# Swapping antibody side chains around a loop aspartate

The most distinctive residue at this site was an aspartate in a loop, its negative charge met by both chains of an antibody Fv. The target was a sucrose phosphatase-like domain-containing protein from a marine sediment metagenome. Nobody measured binding here; all structures and outcomes came from computation.

Target: MLTIAIDFDDTFSADPDLWREFVGVATGRRYGHKCILVTNRPEAMGNDVRAEVGDLMPIVFAGRLSKKEAAARAGYSVDIWIDDNPEYVDVQGIRYVGNDRPDEPGVDT

Starting binder: VH: EVQLQQSGAELVKPGASVKISCKASGYDSDNPAVNWVKQSRGKSLEWIGYINEWYDETNYNQRFKGKATLTVDKSSSTAYIQLNSLTSEDSAVYYCARLLWDGFTWSYYWGQGTSVTVSS VL: DIVMTQTTSSLSASLGDRVTISCRASQDISNVLNWYQQKPDGTVKLLLYYASRLESGVPSRFSGSGSGTDYSLTISNLEPEDIATYYCQQKGNLPRTFGGGTKLEIK

Predicted starting complex, target first:
């Protein structure tokens, strides 16, 4: 059994039909894997995510944590990460790089 | 064949409580969320909330906090809604609904509805 | 709450007609919109999800369109079993909310 983490923004949201079918096939009785949604969004900004996908799979809101840390704290050992910004799996999603340009997160990543 | 079966109609007095069941059968995967929807006579559908039976997560429409309590019994694949302090405004048909995988496709299933009538 | 408006509460049409039912959201819902059919006996079925995706087992004469705040359901070649009330529902934000419904009658 694998635990597969799927990002929301620019991943699930880019083609929900694809990811719905992926989740069905992966979690169905034939293959028996687990799918979770892991997003950098803080929980306070997640009402649209809950409204859209809360029926389909569990949601982890990383917020200020890395996705890996957030998933681990939620009790998940993730085997596969499906993410359009894979650097955010290991580090926080928004970073300042020592100047007054807060709109350049992760420039050095 | 996937089915959602709800408990039978309820006729109750004002101030009482009622508990409606919704049992799922015939599905292939774990989709833990159960939605509850209210329909008053001649009116539209109102979303009450959902409960996630695997993660102990419940999300209520604010209008139903304190009125409705959602629970699940994992061992029987049965979800419940308890309605408290009933008034005539609670007279309605109550539906459960779930997104379920049947082994080949997702489908959104509705129970048959449970009529609750509150009369003095 | 996002208010969903179906301005037409009742619609009459003839067998074989093409009918269009409108649904408007009070803010952008990013196509996260379902259409449901409620038969006169109270039976409810999902017809379309994500505004335009056809639910399994639903006839292809049902189609959906729209984006942003404006959405519609089209029924081509109206059949007797299409007598029902049609509801839109947004799932773009909590709480999820329904439109007021459009009752379709055959004249």
């Amino acid at each position: 059994m694998l635990t597969i983490a799927i990002d929301f923004d620019d991943t699930f949201s880019a083609d929900p039909d694809l990811w719905r079918e992926f989740v069905g096939v992966a979690t169905g009785r034939r293959y028996g894997h687990k799918c979770i949604l892991v997003t950098n969004r803080p929980e306070a900004m997640g009402n649209d995510v809950r409204a859209e996908v809360g029926d389909l799979m569990p949601i982890v809101f990383a917020g200020r944590l890395s996705k890996k840390e957030a998933a681990a704290r939620a009790g998940y050992s993730v085997d596969i990460w499906i993410d359009d910004n894979p650097e955010y799996v290991d580090v926080q999603g928004i970073r300042y790089v020592g100047n007054d340009r807060p709109d350049e997160p992760g420039v050095d990543t | 064949e996937v089915q959602l079966q709800q408990s039978g109609a309820e006729l109750v007095k004002p101030g009482a409580s009622v508990k409606i069941s919704c049992k799922a059968s015939g599905y292939d995967s774990d989709n833990p969320a159960v939605n509850w929807v209210k329909q008053s006579r001649g009116k539209s559908l109102e979303w009450i909330g959902y409960i996630n039976e695997w993660y102990d997560e419940t999300n209520y429409n604010q209008r139903f906090k304190g009125k409705a309590t959602l629970t699940v019994d994992k061992s029987s694949s049965t979800a419940y809604i308890q309605l408290n302090s009933l008034t005539s405004e609670d007279s309605a048909v109550y539906y459960c609904a779930r997104l379920l995988w049947d082994g080949f496709t997702w489908s959104y299933y509705w129970g048959q509805g449970t009529s609750v009538t509150v009369s003095s | 709450d996002i208010v969903m408006t179906q301005t037409t509460s009742s619609l009459s049409a003839s067998l074989g007609d093409r009918v269009t039912i409108s649904c408007r959201a009070s803010q952008d819902i990013s196509n996260v919109l379902n259409w449901y059919q409620q038969k006169p006996d109270g039976t409810v079925k999902l017809l379309l999800y994500y505004a335009s995706r056809l639910e399994s087992g639903v006839p292809s004469r049902f189609s959906g369109s729209g984006s942003g705040t404006d959405y519609s359901l089209t029924i081509s070649n109206l059949e007797p079993e299409d007598i029902a009330t049609y509801y839109c529902q947004q799932k773009g934000n909590l709480p999820r909310t329904f439109g007021g419904g459009t009752k379709l009658e055959i004249k």

Numbering runs sequentially along each chain. Binder residues carry VH or VL, and unlabelled residues belong to the target.

That aspartate, Asp55, initially formed salt bridges with VL Lys91 and VL Arg96 and a hydrogen bond with VH Asn35. VH Trp101 and VH Trp106 lay against the helix containing Gly24. Each design was built on and compared with the reference, meaning the best binder so far.

## Design 1: VH N35H/VH W101T/VL N93Y

The complex bearing these swaps was predicted to be looser than the starting one. VH Trp101 had covered Gly24 and Val25 and hydrogen-bonded to the Gly24 backbone, whereas threonine only grazed the helix. Glycine leaves room for a broad ring to lie close, so losing that ring was a plausible cost.

VH His35 still hydrogen-bonded to Asp55, but the VL Lys91 salt bridge disappeared. VL Tyr93 touched Asp48 instead of Asn47. No swap could be blamed alone, and none was kept.

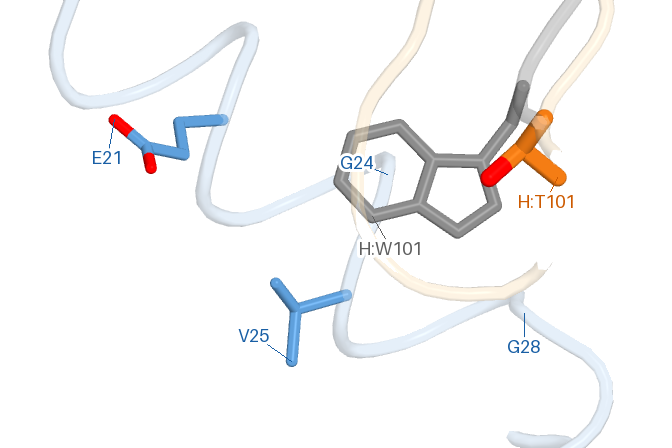
VH W101T near target Glu21, Gly24, Val25 and Gly28, with the old side chain gray, the new one orange and target residues blue. Each close-up shows one of several predicted models, with close polar atoms joined by dashes; the text counts only contacts that most of the models share.

## Design 2: VL Y50W/VL N93P

My reading of the prediction was that VL Y50W/VL N93P weakened binding. VL Tyr50, in CDR-L2, had packed against Pro16 and Glu52 and hydrogen-bonded to the latter. Tryptophan, lacking that hydroxyl, sat against Asp48 and Ala51 instead. VL Pro93 kept the Asn47 contact, while VH Trp101 lost Val25. The reference stayed.

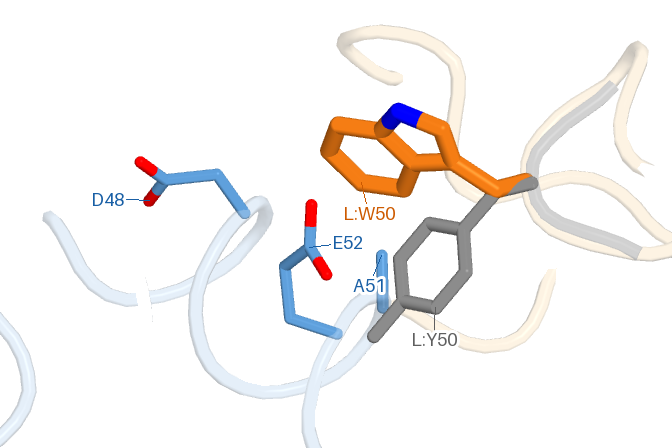
VL Y50W near target Asp48, Ala51 and Glu52, with the old binder overlaid on the new pose.

## Design 3: VH Y50L/VL Y50L

Let's talk about VH Y50L/VL Y50L: the pair made little difference to predicted binding. VH Leu50 gave up the tyrosine's contact with Gly54, and VL Leu50 only brushed Ala51 and Glu52. Meanwhile, VH Asn31 gained hydrogen bonds to the backbones of Cys35 and Leu56, perhaps offsetting those losses. Neither leucine was carried forward.

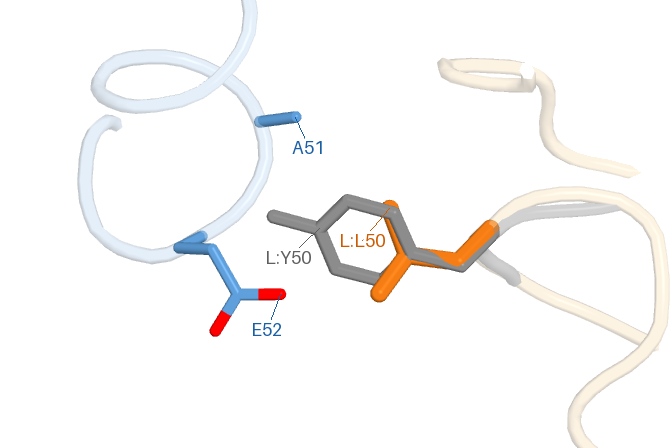
VL Y50L near target Ala51 and Glu52, with the old binder overlaid on the new pose.

## Design 4: VH D28L/VL Y50W

With VH D28L/VL Y50W present, the binder's modelled hold loosened. VH Leu28 still packed against Arg29 and hydrogen-bonded to it through the backbone, but offered no negative charge beside that arginine. VL Trp50 touched Glu52 without the tyrosine's hydrogen bond. Tryptophan here had now featured in two weaker designs, though never alone. Both swaps were dropped.

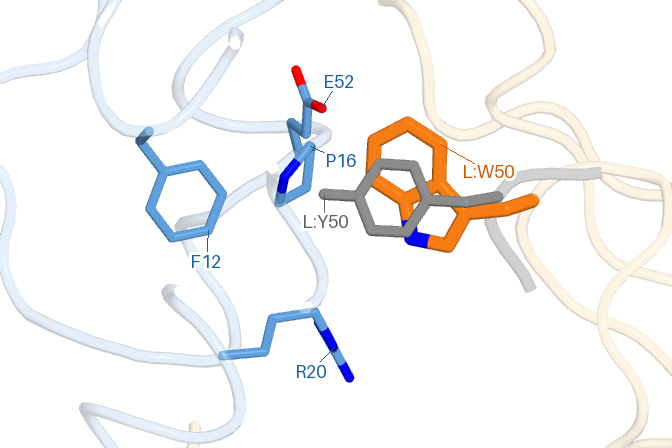
VL Y50W near target Phe12, Pro16, Arg20 and Glu52.

## Design 5: VH S29T/VH N52W

With VH S29T/VH N52W introduced, predicted affinity rose. In CDR-H2, VH Asn52 had scarcely reached Gly54, whereas tryptophan spread across Asp55, Met57 and Pro58. Methionine and proline offer nonpolar surfaces that suit a large ring. In CDR-H1, VH Thr29 turned a glancing contact into packing and hydrogen bonds with Thr27, including its backbone.

The pose also shifted. VH Asp30 gained a salt bridge with Lys34 and VH Asn31 bonded to the Cys35 backbone, while hydrogen bonds to Arg29 were lost. The gain could not be divided between the swaps, and both entered the new reference.

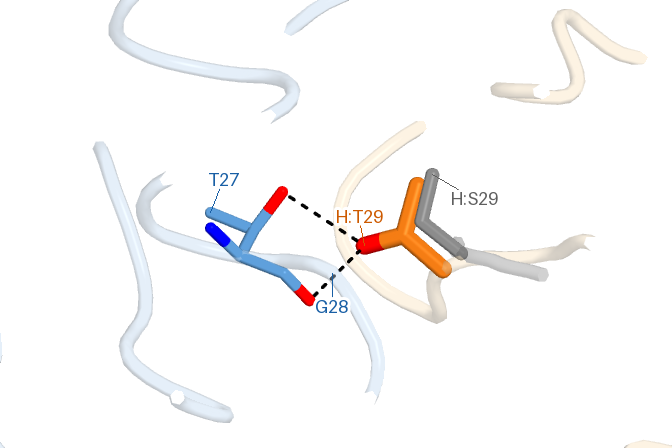
VH S29T near target Thr27 and Gly28.

## Design 6: VH T58I/VL L94T

Predicted binding after VH T58I/VL L94T: reduced, tentatively. Neither position touched the target steadily before or after, so local contacts did not explain this. Elsewhere, VH Thr29 lost some of its grip on Thr27 and the Lys34 salt bridge broke, although VH Trp54 and VH Tyr55 found hydrogen bonds to the target backbone. Design 5 remained the reference.

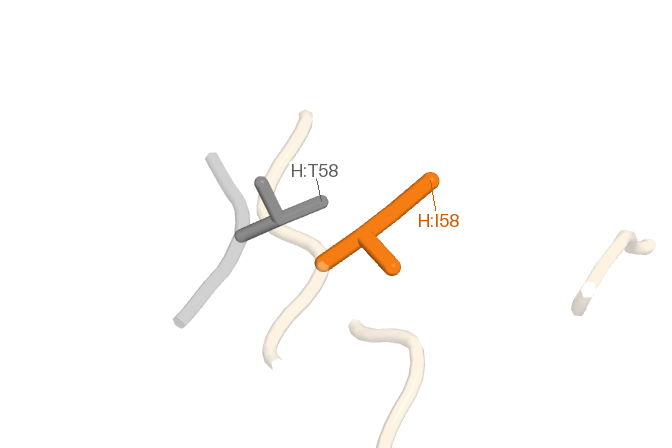
VH T58I, with no target residue close enough to draw.

## Design 7: VH T29L/VH A33S/VL Y50T

This complex was predicted to be far looser than the reference. VH Leu29, with no polar group for Thr27, lost steady contact. VH Ser33 hydrogen-bonded to Asp55 but gave up alanine's packing and backbone-to-backbone bond. VL Thr50 only skimmed Ala51 and Glu52, where tyrosine had packed. Weakening several patches at once probably explained the size of the drop, and all three swaps were discarded.

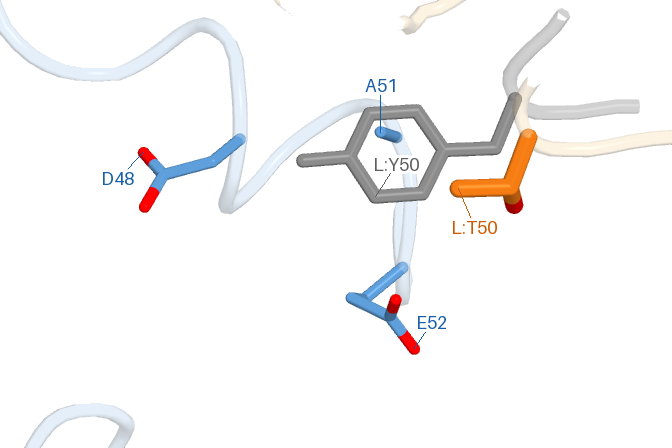
VL Y50T near target Asp48, Ala51 and Glu52.

## Design 8: VH P32V/VL I29L/VL G92Q

My take from the prediction was that these swaps left binding about unchanged. VH Val32 packed against Leu56 and VL Gln92 against Asn47, firming up marginal contacts. VL Leu29 lost a faint touch on Asn47, and VL Tyr50 slipped off Glu52. Gains and losses may have cancelled, and the reference stood.

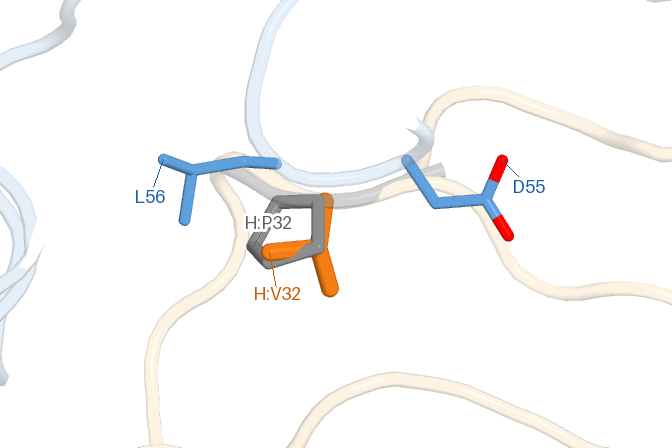
VH P32V near target Asp55 and Leu56.

## Design 9: VH N31S/VH L99W

As for VH N31S/VH L99W, the pair hurt predicted binding. The amide of VH Asn31 had bridged the backbones of Cys35 and Leu56. Serine, probably too short for that, kept only the Thr27 packing. In CDR-H3, VH Trp99 touched Asp55 and Leu56 just as leucine had, so its bulk reached no new partner. Neither swap was kept.

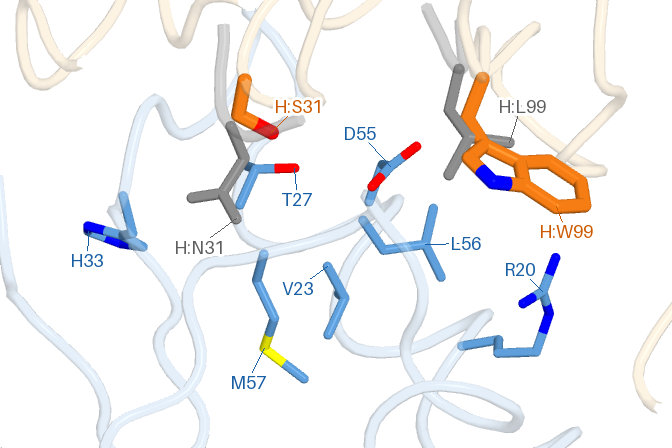
VH N31S/VH L99W among target Arg20, Val23, Thr27, His33, Asp55, Leu56 and Met57.

## Design 10: VH T29N/VH Y55L

With VH T29N/VH Y55L in place, the modelled grip held. VH Asn29 still packed against and hydrogen-bonded to Thr27, with its bond to the target backbone moving to Gly24. Another small polar residue thus seemed acceptable. VH Leu55 kept the tyrosine's contact with Tyr76 but lost Ile36 and Pro58. Design 5 stayed the reference.

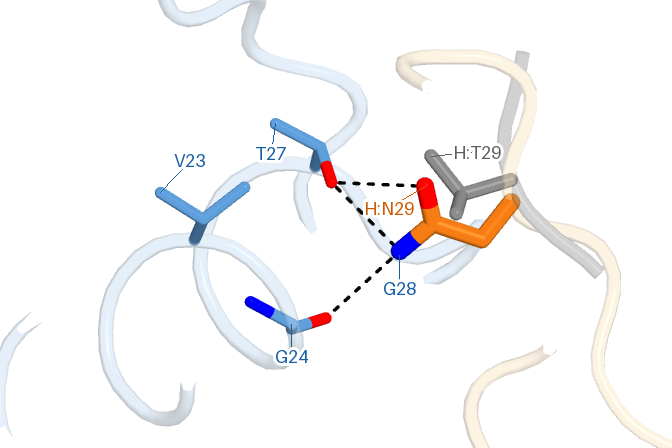
VH T29N near target Val23, Gly24, Thr27 and Gly28.

## Design 11: VH T29S/VH E53P/VL G92A

Once these swaps were introduced, computed affinity rose. The contacts did not show why. VH Ser29, the original residue restored, kept the packing and side-chain hydrogen bond with Thr27 but lost the backbone one. VH Pro53 made no steady contact, VL Ala92 grazed Asn47 and Arg50 as glycine had, and the Lys34 salt bridge disappeared.

Proline and alanine restrict backbone motion, so stiffer loops were one possible explanation. All three swaps passed into the new reference.

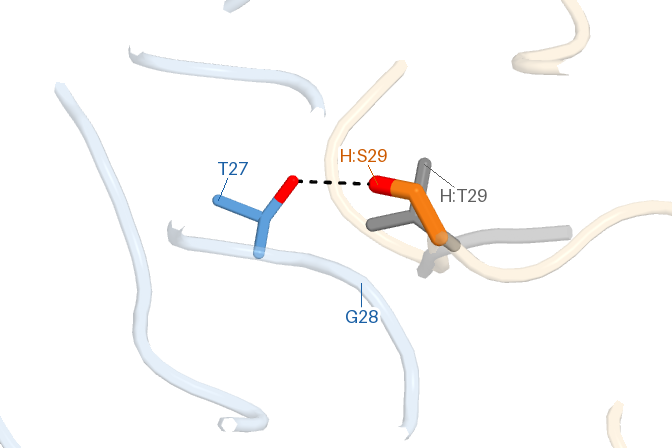
VH T29S near target Thr27 and Gly28.

## Design 12: VH S29I/VH A33R

Expected binding after VH S29I/VH A33R: sharply reduced. VH Ile29 left Thr27 for Gly28. VH Arg33 formed salt bridges with Asp55 and Asp108, but alanine's backbone bond to Asp55 was lost, as was the hold of VH Asn31 on Cys35. The new charge pairs apparently could not make up for a disturbed CDR-H1. Both swaps were dropped.

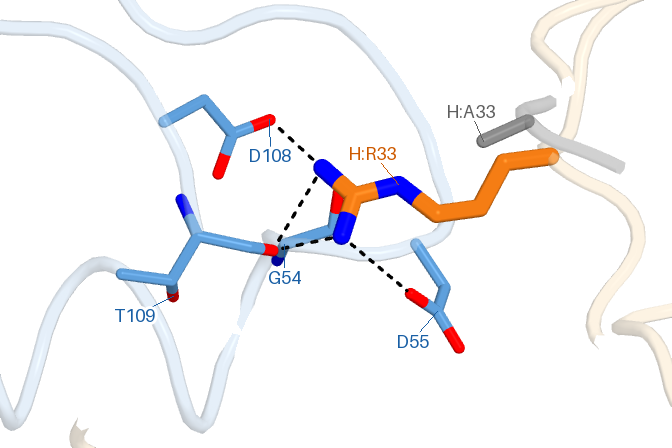
VH A33R near target Gly54, Asp55, Asp108 and Thr109.

## Design 13: VH Y27L/VH Y55H/VL A92V

This complex was predicted to be about as tight as the reference. VH Leu27 lost only a faint contact with Arg29, and VL Val92 packed against Asn47. VH His55 kept Tyr76 and bonded to the Gly75 backbone, giving up Lys34, Ile36 and Pro58. Neighbouring VH Trp54 picked up Ile36 and Tyr76, perhaps compensating. Design 11 remained the reference.

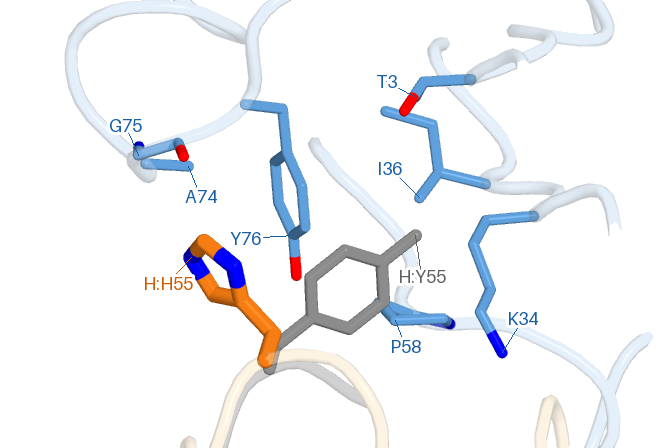
VH Y55H among target Thr3, Lys34, Ile36, Pro58, Ala74, Gly75 and Tyr76.

## Design 14: VH S29F/VH W52F/VL A92G

I read the prediction as saying that these swaps weakened binding. VH Phe29 lost the serine's hold on Thr27, echoing the other hydrophobic residues tried there. VH Phe52 kept all of tryptophan's partners, and VL Gly92 remained marginal. That made VH Phe29 the likeliest culprit, though a smaller ring or a more flexible loop could have contributed. Nothing was carried forward.

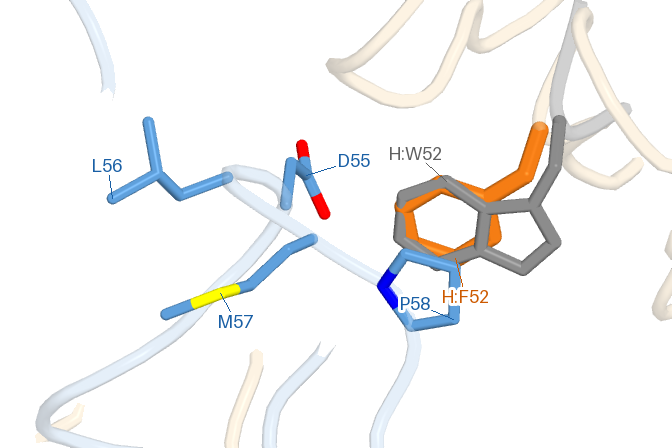
VH W52F near target Asp55, Leu56, Met57 and Pro58.

## Design 15: VH N31Q/VH Y55N/VL V32L

Consider VH N31Q/VH Y55N/VL V32L: together they hurt predicted binding. VH Gln31 preserved asparagine's contacts, and VL Leu32 added Arg50 to valine's Asn47 and Ala51. VH Asn55, however, lost the tyrosine's packing and hardly reached Tyr76, which leucine and histidine had both retained. VH Glu57 also lost its hydrogen bond to Tyr76. Letting go of that ring may have been the cost, and the reference stayed.

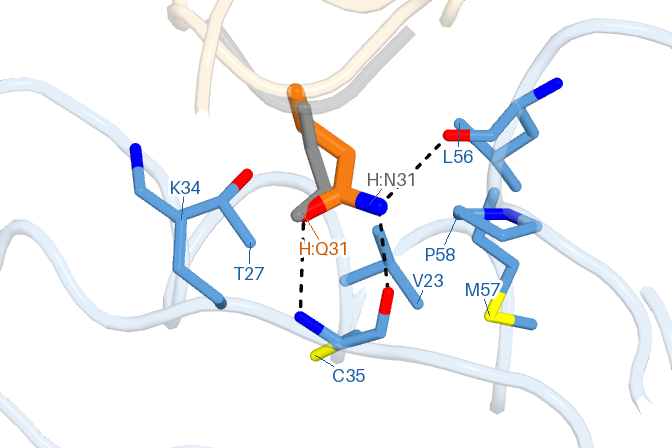
VH N31Q among target Val23, Thr27, Lys34, Cys35, Leu56, Met57 and Pro58.

## What the predictions favored

Design 11 was the best overall, with a confidently modelled interface and far better predicted binding than the start. Its net changes were VH N52W/VH E53P/VL G92A.

Final binder: VH: EVQLQQSGAELVKPGASVKISCKASGYDSDNPAVNWVKQSRGKSLEWIGYIWPWYDETNYNQRFKGKATLTVDKSSSTAYIQLNSLTSEDSAVYYCARLLWDGFTWSYYWGQGTSVTVSS VL: DIVMTQTTSSLSASLGDRVTISCRASQDISNVLNWYQQKPDGTVKLLLYYASRLESGVPSRFSGSGSGTDYSLTISNLEPEDIATYYCQQKANLPRTFGGGTKLEIK

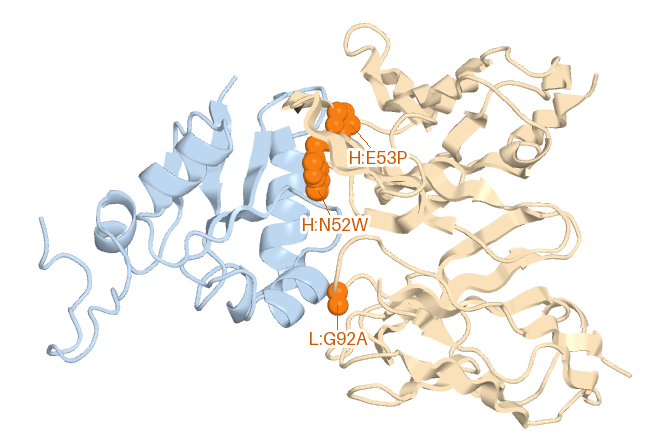
The final complex, with the target pale blue, the binder pale orange and side chains that differ from the start as orange spheres.

Since swaps always came in groups, preferences at single positions remained inferences. The predictions favored surrounding Asp55 with positive charges at VL Lys91 and VL Arg96, a hydrogen-bond donor at VH Asn35, and a compact VH Ala33 bonding through its backbone. Aromatic rings covered the surfaces around it: VH Trp52 on Met57 and Pro58, VH Trp101 and VH Trp106 on the Gly24 helix, and VL Tyr50 on Ala51 and Glu52. VH Trp106 and the two positive residues were never varied.

The modelled interface also favored a small polar residue at VH 29 for Thr27, an amide at VH 31 for the Cys35 and Leu56 backbones, and enough side chain at VH 55 to pack against Tyr76. The things to avoid were hydrophobic bulk at VH 29, tryptophan at VL 50, shrinking VH Trp101, and trading the backbone bond at VH 33 for side-chain bonds, even salt bridges.